# Design review of an antibody Fv against segregation/condensation protein A

A helical phenylalanine, with isoleucine and leucine side chains nearby, marked the site on segregation/condensation protein A from Pseudomonadota. All structures and outcomes described here were computed, and none was confirmed by experiment.

Target sequence: MITPNKVVPLSASVLGLMTHVLKAGPTPTQLADLFQQVGDKFESIDQFLLTLDVLFLLDRLTVDFSTERIVYAA

Starting Fv: VH: QVQLVQSGAEVKKPGASVKVSCKASGYTFADYPIHWVRQAPGQGLEWMGYIFVKLRLRKYNEKFKGKATMTSDTSASTAYMELSSLRSDDTAVYYCARGPSMKNWGLLYWGQGTTVTVSS VL: DIVMTQSPSTLSASVGDRVTITCKASQSIDKKLAWYQQKPGKAPKLLISDASTLQSGVPSRFSGSGSGTEFTLTISSLQPDDFATYFCQQYDEDPETFGQGTKLEIK

The two are predicted to dock like this:
Amino acid sequence: MITPNKVVPLSASVLGLMTHVLKAGPTPTQLADLFQQVGDKFESIDQFLLTLDVLFLLDRLTVDFSTERIVYAA
Amino acid sequence: QVQLVQSGAEVKKPGASVKVSCKASGYTFADYPIHWVRQAPGQGLEWMGYIFVKLRLRKYNEKFKGKATMTSDTSASTAYMELSSLRSDDTAVYYCARGPSMKNWGLLYWGQGTTVTVSS
Amino acid sequence: DIVMTQSPSTLSASVGDRVTITCKASQSIDKKLAWYQQKPGKAPKLLISDASTLQSGVPSRFSGSGSGTEFTLTISSLQPDDFATYFCQQYDEDPETFGQGTKLEIK
Repeated sequence: MITPNKVVPLSASVLGLMTHVLKAGPTPTQLADLFQQVGDKFESIDQFLLTLDVLFLLDRLTVDFSTERIVYAA
Repeated sequence: QVQLVQSGAEVKKPGASVKVSCKASGYTFADYPIHWVRQAPGQGLEWMGYIFVKLRLRKYNEKFKGKATMTSDTSASTAYMELSSLRSDDTAVYYCARGPSMKNWGLLYWGQGTTVTVSS
Repeated sequence: DIVMTQSPSTLSASVGDRVTITCKASQSIDKKLAWYQQKPGKAPKLLISDASTLQSGVPSRFSGSGSGTEFTLTISSLQPDDFATYFCQQYDEDPETFGQGTKLEIK
């Protein structure tokens, strides 16, 4: 049986990275707690911030840097 | 190539304040947290917290809230730790450190340490 | 807070000996554990991260193993440069915590 190998592994793709953030929720309300839980899945801080931006654009997550808080969508 | 260089030793009296600096080079300062660790004479290591400029986060060990204030100057690639209302049991070596990645997987790069001596 | 307990507190050994230092966590920390070597007057030096990953430039006589709550640092053939104090550290949850240290002394 032949498995597909042309696609970047899901765990390394944007979809895989978003899944890690979503699976951490809805419990974390502080950005530091989210970072502690999932930060090791990311290769760089820019990749982490990009992932949060995508989730914000999809109405799944809001980050308020002034209060260091996060809000998952219901 | 990653280097953390700390300010020199300080001798203070009880009730004073001290501000220790940690100048980073060899990488983009804002992209990684800077951790602070202290070691009292003849004692083990205590994690004090970290400052992570790009996330706008300062995380403190509860034990040091009110004692320690972490700040930074990104244009100078420098982190600071200020200790207020010094007591004799604040006598320690204070280290800044950074992990190999943005998440702490162990502290790979260490400053040389800053000895703060508080004597009455 | 996760308490990290090292044993022994002091270990006397001779050059060429195989030594083992253990570190116990008060709750599971998966493999989120580091080992450090510290010599007097110097900053700690990272030896091992993720319980078993040897850092670049660290001699292969050093090894780490374990997961969950019990971890070991092993030096397969002790060299004169290895007499130092060793610390474990967990970084699974804040506050990050260190073991109390193991002093490795020449016999």

Numbering is sequential along each chain and follows no antibody scheme. Binder residues carry the label VH or VL, and unlabelled residues belong to the target.

That phenylalanine, Phe35, formed a hydrophobic patch with Ile45, which the starting design covered with VH Phe52, VH Leu55 and VH Met102. Around it, VH Lys54 paired with Asp46, VL Lys32 paired with Asp40, and the CDR-L3 backbone hydrogen bonded to Gln36.

## 1. VH L55V/K103S

With VH L55V/K103S, predicted affinity was lower than for the starting design. VH Leu55 in CDR-H2 had rested against Leu31, Phe35, Ile45 and Phe48, and VH Lys103 in CDR-H3 against Asp40. The variant could not be placed reliably, so its contacts were unknown. Valine may have been too short for the hydrophobic patch, although either mutation could have caused the loss.

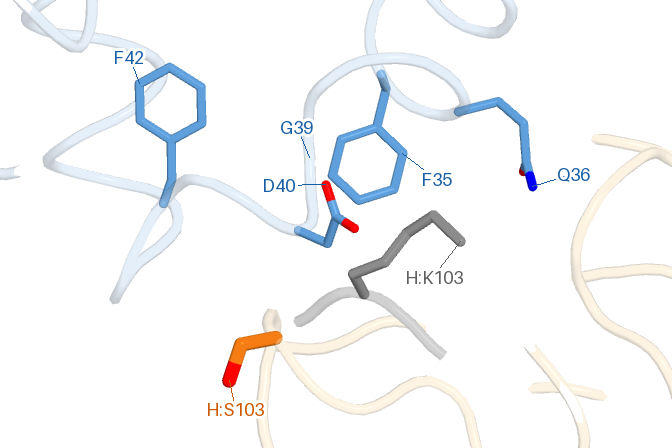
VH K103S, laid onto the earlier pose near Asp40 and Phe42, with the old side chain gray, the new one orange and target residues blue. Throughout, dashed lines are the polar contacts of just the one model drawn; some don't hold up in repeat predictions, and the text doesn't count them.

## 2. VH M102T and VL D94S

VH M102T with VL D94S increased predicted affinity greatly and became the running best. In CDR-H3, VH Thr102 gave up methionine's contact with Phe35, kept Phe42, Ser44 and Ile45, reached Gly39 and hydrogen bonded to the Phe42 backbone. In CDR-L3, VL Asp94 had only grazed Gln36, whereas the serine bonded to it through its backbone.

Elsewhere, VH Arg58 gained a backbone hydrogen bond to Glu68 and VH Lys59 engaged Gln30 and Ala32, while VH Asp31 left Ile45 and VH Lys103 left Asp40. Removing a negative charge near Asp33 may have helped, but neither mutation was tested alone.

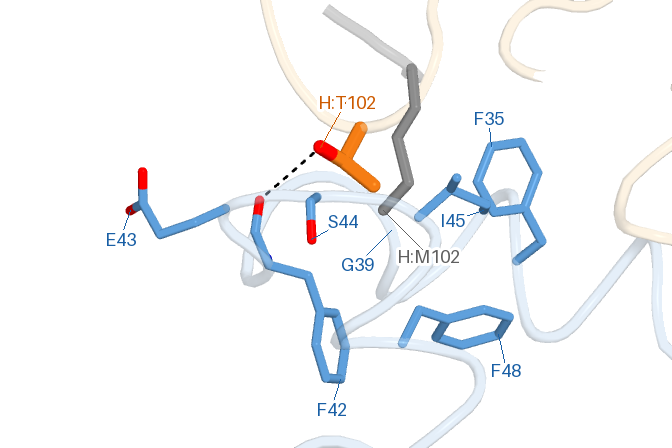
VH M102T beside Phe35, Gly39, Phe42 and Ile45.

## 3. VH F52I/W105Y

VH F52I/W105Y was predicted to be severely damaging relative to the running best. VH Phe52 in CDR-H2 had spanned Phe35 and Ile45, but isoleucine reached only Phe35. VH Trp105 in CDR-H3 had lain against Phe35 and Asp40, and tyrosine found no lasting contact. CDR-H2 also lost its hold on Phe65, Glu68 and Gln30. Both replacements were smaller and probably left the patch less well covered.

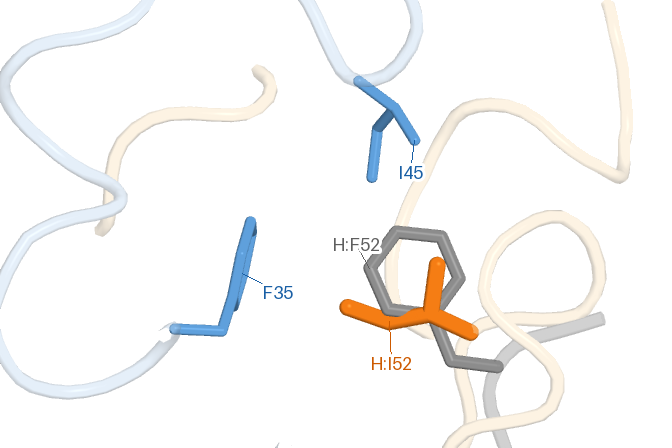
VH F52I beside Phe35 and Ile45.

## 4. VH T102F/W105Q

Predicted affinity decreased sharply with VH T102F/W105Q. VH Phe102 touched Phe35 and the stretch from Phe42 to Ile45, but lacked threonine's hydrogen bond. VH Gln105 kept none of tryptophan's packing, and VH Lys103 traded its Glu43 salt bridge for contacts with Asp40 and the Phe42 backbone. A ring added elsewhere in the loop apparently could not stand in for the indole, and may have carried its own cost.

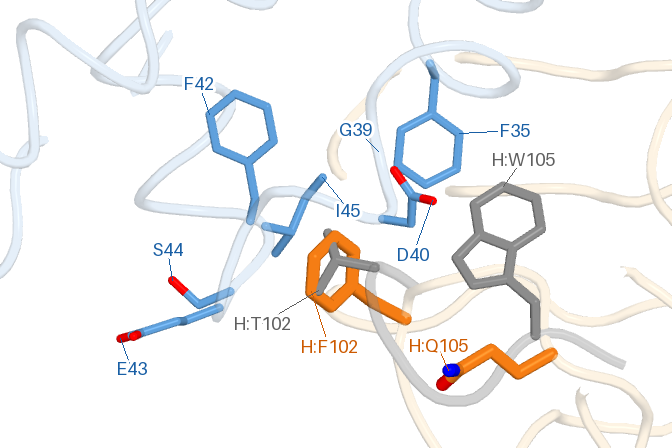
VH T102F/W105Q with Phe35, Asp40, Phe42 and Ile45.

## 5. VH Y50L and VL Y91M

The variant carrying VH Y50L and VL Y91M was far less likely to bind, by the model. VH Tyr50 in CDR-H2 had brushed Ala32 and Phe35, and VL Tyr91 in CDR-L3 had bonded to Gln36 through its backbone. No dependable pose emerged, and these modest contacts did not explain so large a loss. One or both rings may have supported the binding loops.

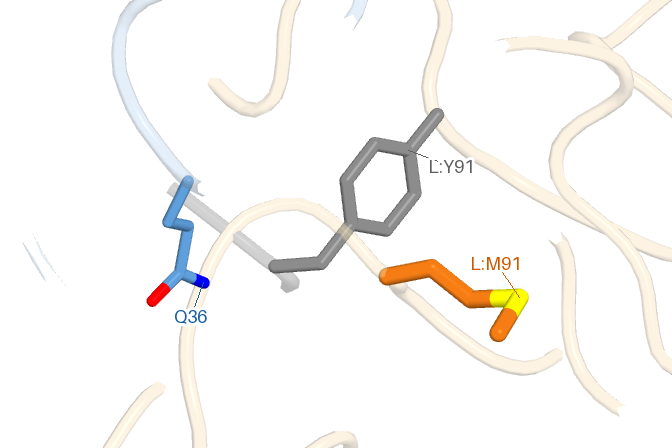
VL Y91M beside Gln36.

## 6. VH L55W/S101Y

VH L55W/S101Y gave a much lower predicted affinity. VH Leu55 had fitted among Phe35, Ile45, Phe48 and Leu49, while VH Ser101 in CDR-H3 sat at the edge of Phe35 and Ile45. The variant's position was uncertain, but bulky rings at these sites could have crowded a patch that was already occupied.

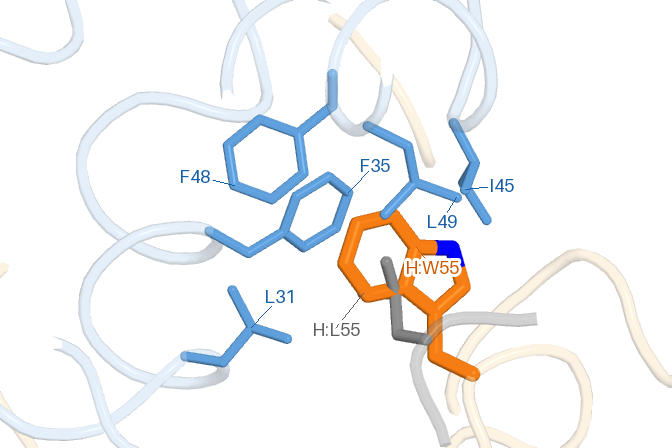
VH L55W among Leu31, Phe35, Ile45, Phe48 and Leu49.

## 7. VH Y50R/R58Q

VH Y50R/R58Q was predicted to be highly damaging. The light contact of VH Tyr50 with Ala32 and Phe35, and the bond from VH Arg58 to Glu68, could not be followed in the poorly defined complex. That bond used the binder's backbone, which glutamine could also supply, so a charge placed beside Phe35 was the more plausible cause, though unproven.

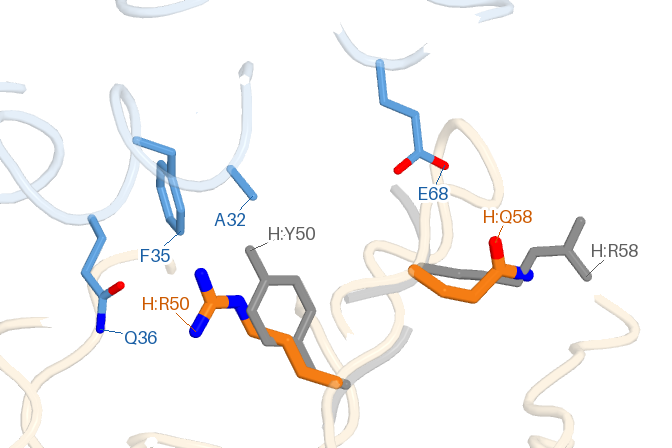
VH Y50R/R58Q, laid onto the earlier pose, with Ala32, Phe35, Gln36 and Glu68.

## 8. VH K59Q/T102M

Predicted affinity was higher with VH K59Q/T102M, which became the running best and retained VL Ser94. In CDR-H2, VH Gln59 stayed against Ala32 but lost lysine's hydrogen bond to Gln30 and salt bridge to Asp33. The restored VH Met102 gave up threonine's hydrogen bond and Gly39 contact, and reached Phe35 and Glu43. VH Lys103 gained Phe42 and a bond to the Lys41 backbone, while CDR-H2 lost Leu49 and its backbone bond to Glu68.

Better coverage of Phe35 may have outweighed the lost polar contacts. The result also suggested that threonine had not been essential to the gain in trial 2.

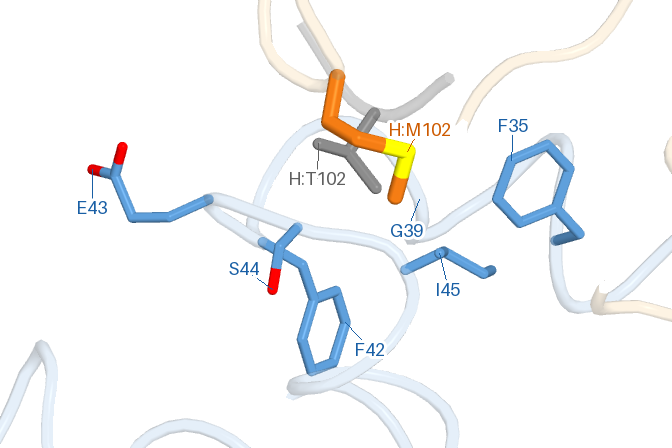
VH T102M beside Phe35, Phe42, Glu43 and Ile45.

## 9. VH L55N and VL E96N

Combining VH L55N with VL E96N decreased predicted affinity steeply. VH Leu55 had contacted Leu31, Phe35, Ile45 and Phe48, whereas VL Glu96 in CDR-L3 scarcely met Gln36. No trustworthy arrangement was found. Asparagine is close to leucine in size, so burying its polar amide among hydrophobic residues was a likely penalty, though the VL mutation may have contributed.

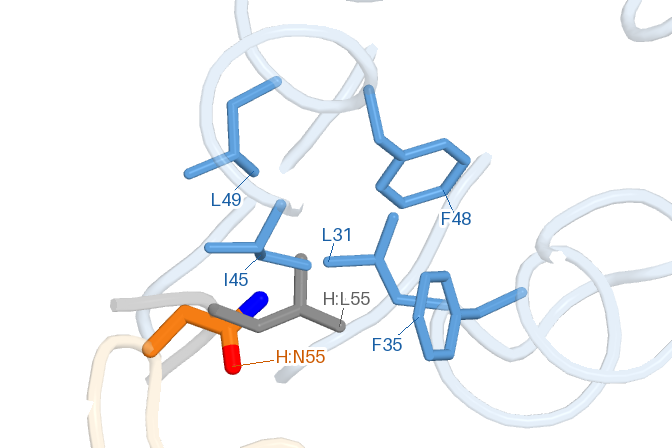
VH L55N among Leu31, Phe35, Ile45 and Phe48.

## 10. VH F52Y/L55V

By the model, VH F52Y/L55V made the Fv much less likely to bind. Both original residues had pressed against Phe35 and Ile45, and the variant had no settled pose. Tyrosine added a hydroxyl at a nonpolar surface, while valine shortened the reach of its neighbour. Valine had now appeared here in two losing variants, although never alone.

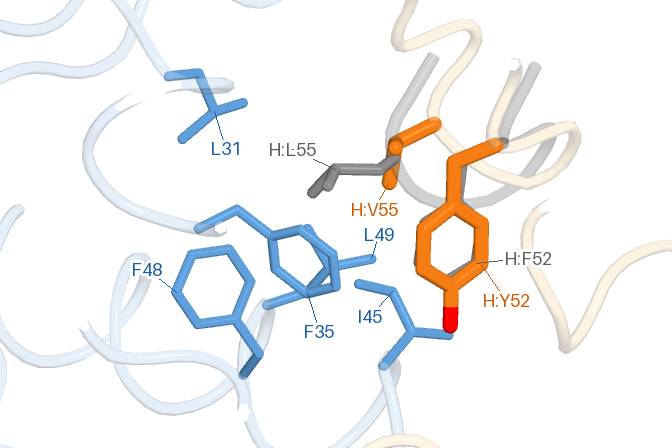
VH F52Y/L55V with Leu31, Phe35, Ile45 and Phe48.

## 11. VH Y50M and VL E93Y

For VH Y50M with VL E93Y, predicted affinity was far lower. VH Tyr50 had only skimmed Ala32 and Phe35, as VL Glu93 in CDR-L3 had Gln36, and the new contacts could not be established. The old contacts offered little explanation, but another loss on replacing VH Tyr50 was consistent with a structural role for it.

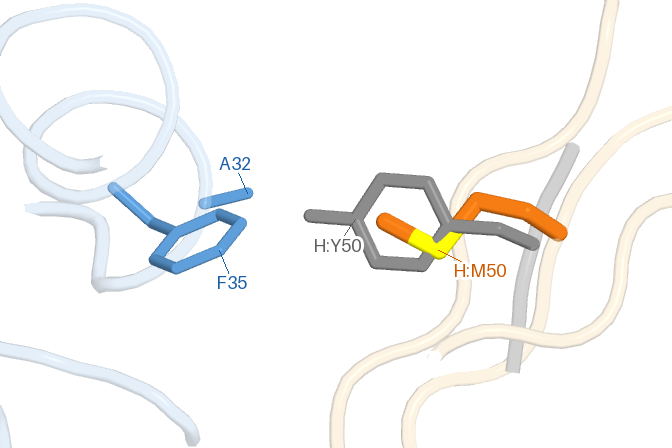
VH Y50M beside Ala32 and Phe35.

## 12. VH G99P and VL S94L

VH G99P with VL S94L was predicted to be advantageous, and both entered the running best. VL Ser94 had by then been only marginally in touch with Gln36, whereas leucine lay against both Ala32 and Gln36. Neither glycine nor proline at VH position 99 made a persistent target contact. Leucine plausibly added nonpolar contact along the helix and proline may have stiffened CDR-H3, but their shares could not be separated.

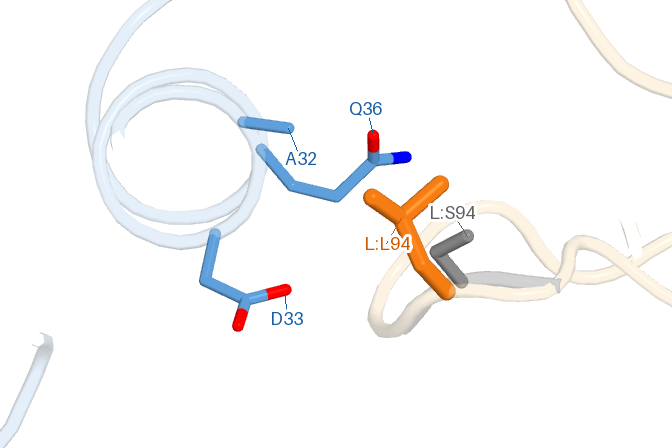
VL S94L beside Ala32, Asp33 and Gln36.

## 13. VH L57I and VL Y91F

VH L57I with VL Y91F was predicted to be tolerated, with essentially no change, and was not carried forward. In CDR-H2, VH Ile57 kept leucine's contacts with Leu31 and Ala32 but lost Glu68. VL Phe91 preserved the backbone bond to Gln36, suggesting that the tyrosine hydroxyl was dispensable.

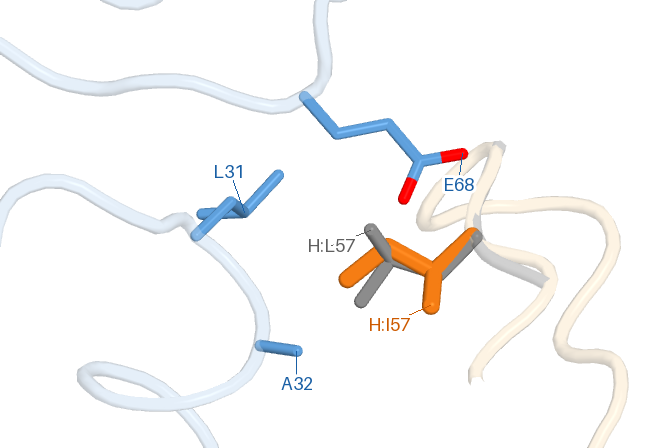
VH L57I with Leu31, Ala32 and Glu68.

## 14. VH M102Y/W105L

VH M102Y/W105L brought a large decrease in predicted affinity. VH Tyr102 kept methionine's partners and added hydrogen bonds to the backbones of Gly39 and Phe42. However, VH Leu105 lost tryptophan's contacts with Phe35, Gln36, Gly39 and Asp40, and VH Lys103 lost its bond to Lys41. Gains at Leu49 and Glu68 did not compensate. The missing indole was a likely cause, as in trials 3 and 4.

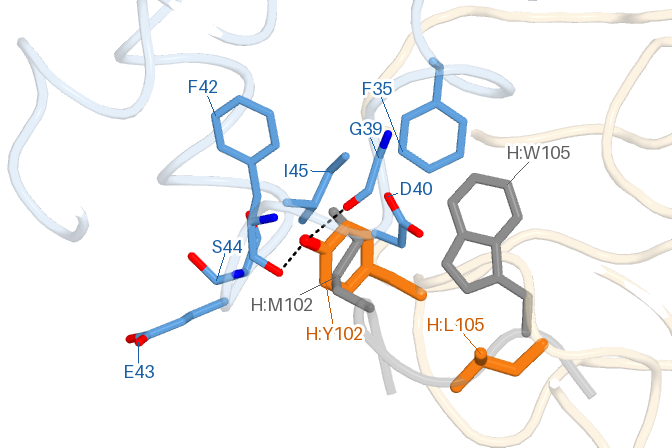
VH M102Y/W105L with Phe35, Gly39, Asp40 and Phe42.

## 15. VH Q59M/M102H

With VH Q59M/M102H, the Fv was far less likely to bind, by the model. VH Met59 touched Ala32 as glutamine had. VH His102 bonded to the Phe42 backbone but lost Phe35, while VH Lys103 lost its Lys41 bond and VH Trp105 left Asp40. Threonine had also lacked the Phe35 contact in a favourable design, so that loss alone seemed insufficient. The rigid, polar ring may have disturbed its CDR-H3 neighbours.

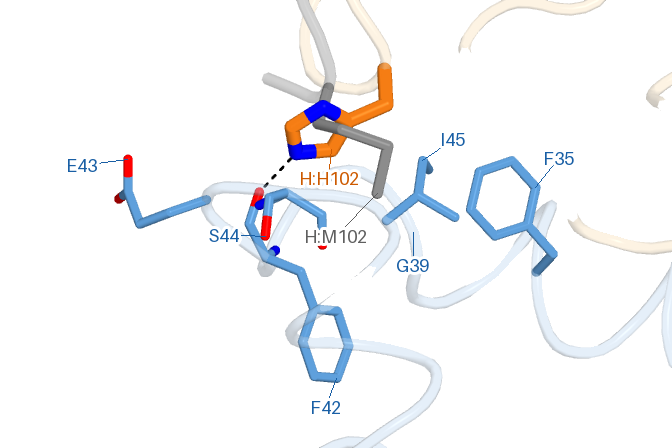
VH M102H beside Phe35, Phe42, Glu43 and Ile45.

## The final design and what the target favoured

The best design came from trial 12 and had a far higher predicted affinity than the start, from which it differed by VH K59Q/G99P and VL D94L.

Final Fv: VH: QVQLVQSGAEVKKPGASVKVSCKASGYTFADYPIHWVRQAPGQGLEWMGYIFVKLRLRQYNEKFKGKATMTSDTSASTAYMELSSLRSDDTAVYYCARPPSMKNWGLLYWGQGTTVTVSS VL: DIVMTQSPSTLSASVGDRVTITCKASQSIDKKLAWYQQKPGKAPKLLISDASTLQSGVPSRFSGSGSGTEFTLTISSLQPDDFATYFCQQYDELPETFGQGTKLEIK

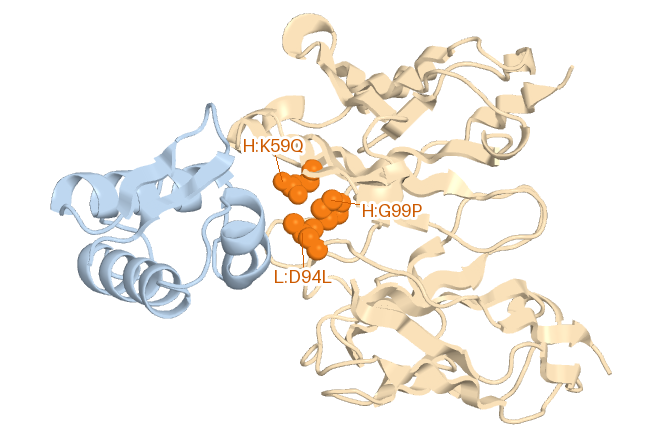
The final complex, with the target pale blue, the binder pale orange and side chains that differ from the start as orange spheres.

The predictions favoured close hydrophobic coverage of Phe35 and its surroundings by VH Phe52, VH Leu55, VH Trp105 and a flexible VH Met102, where threonine was also compatible. At the rim, the preferred design paired VH Lys54, VH Lys103 and VL Lys32 with Asp46, Glu43 and Asp40, respectively. It also offered Gln36 hydrogen bonds from CDR-L3, and combined a nonpolar VL Leu94 with a neutral VH Gln59 and a rigid VH Pro99. Conservative changes were tolerated at VH position 57 and VL position 91.

Because mutations came in pairs, each single-position preference remained an inference. With that limit, the predictions argued against replacing VH Tyr50, VH Phe52 or VH Trp105, against making VH Leu55 smaller, bulkier or polar, and against a ring at VH position 102, even one that added hydrogen bonds.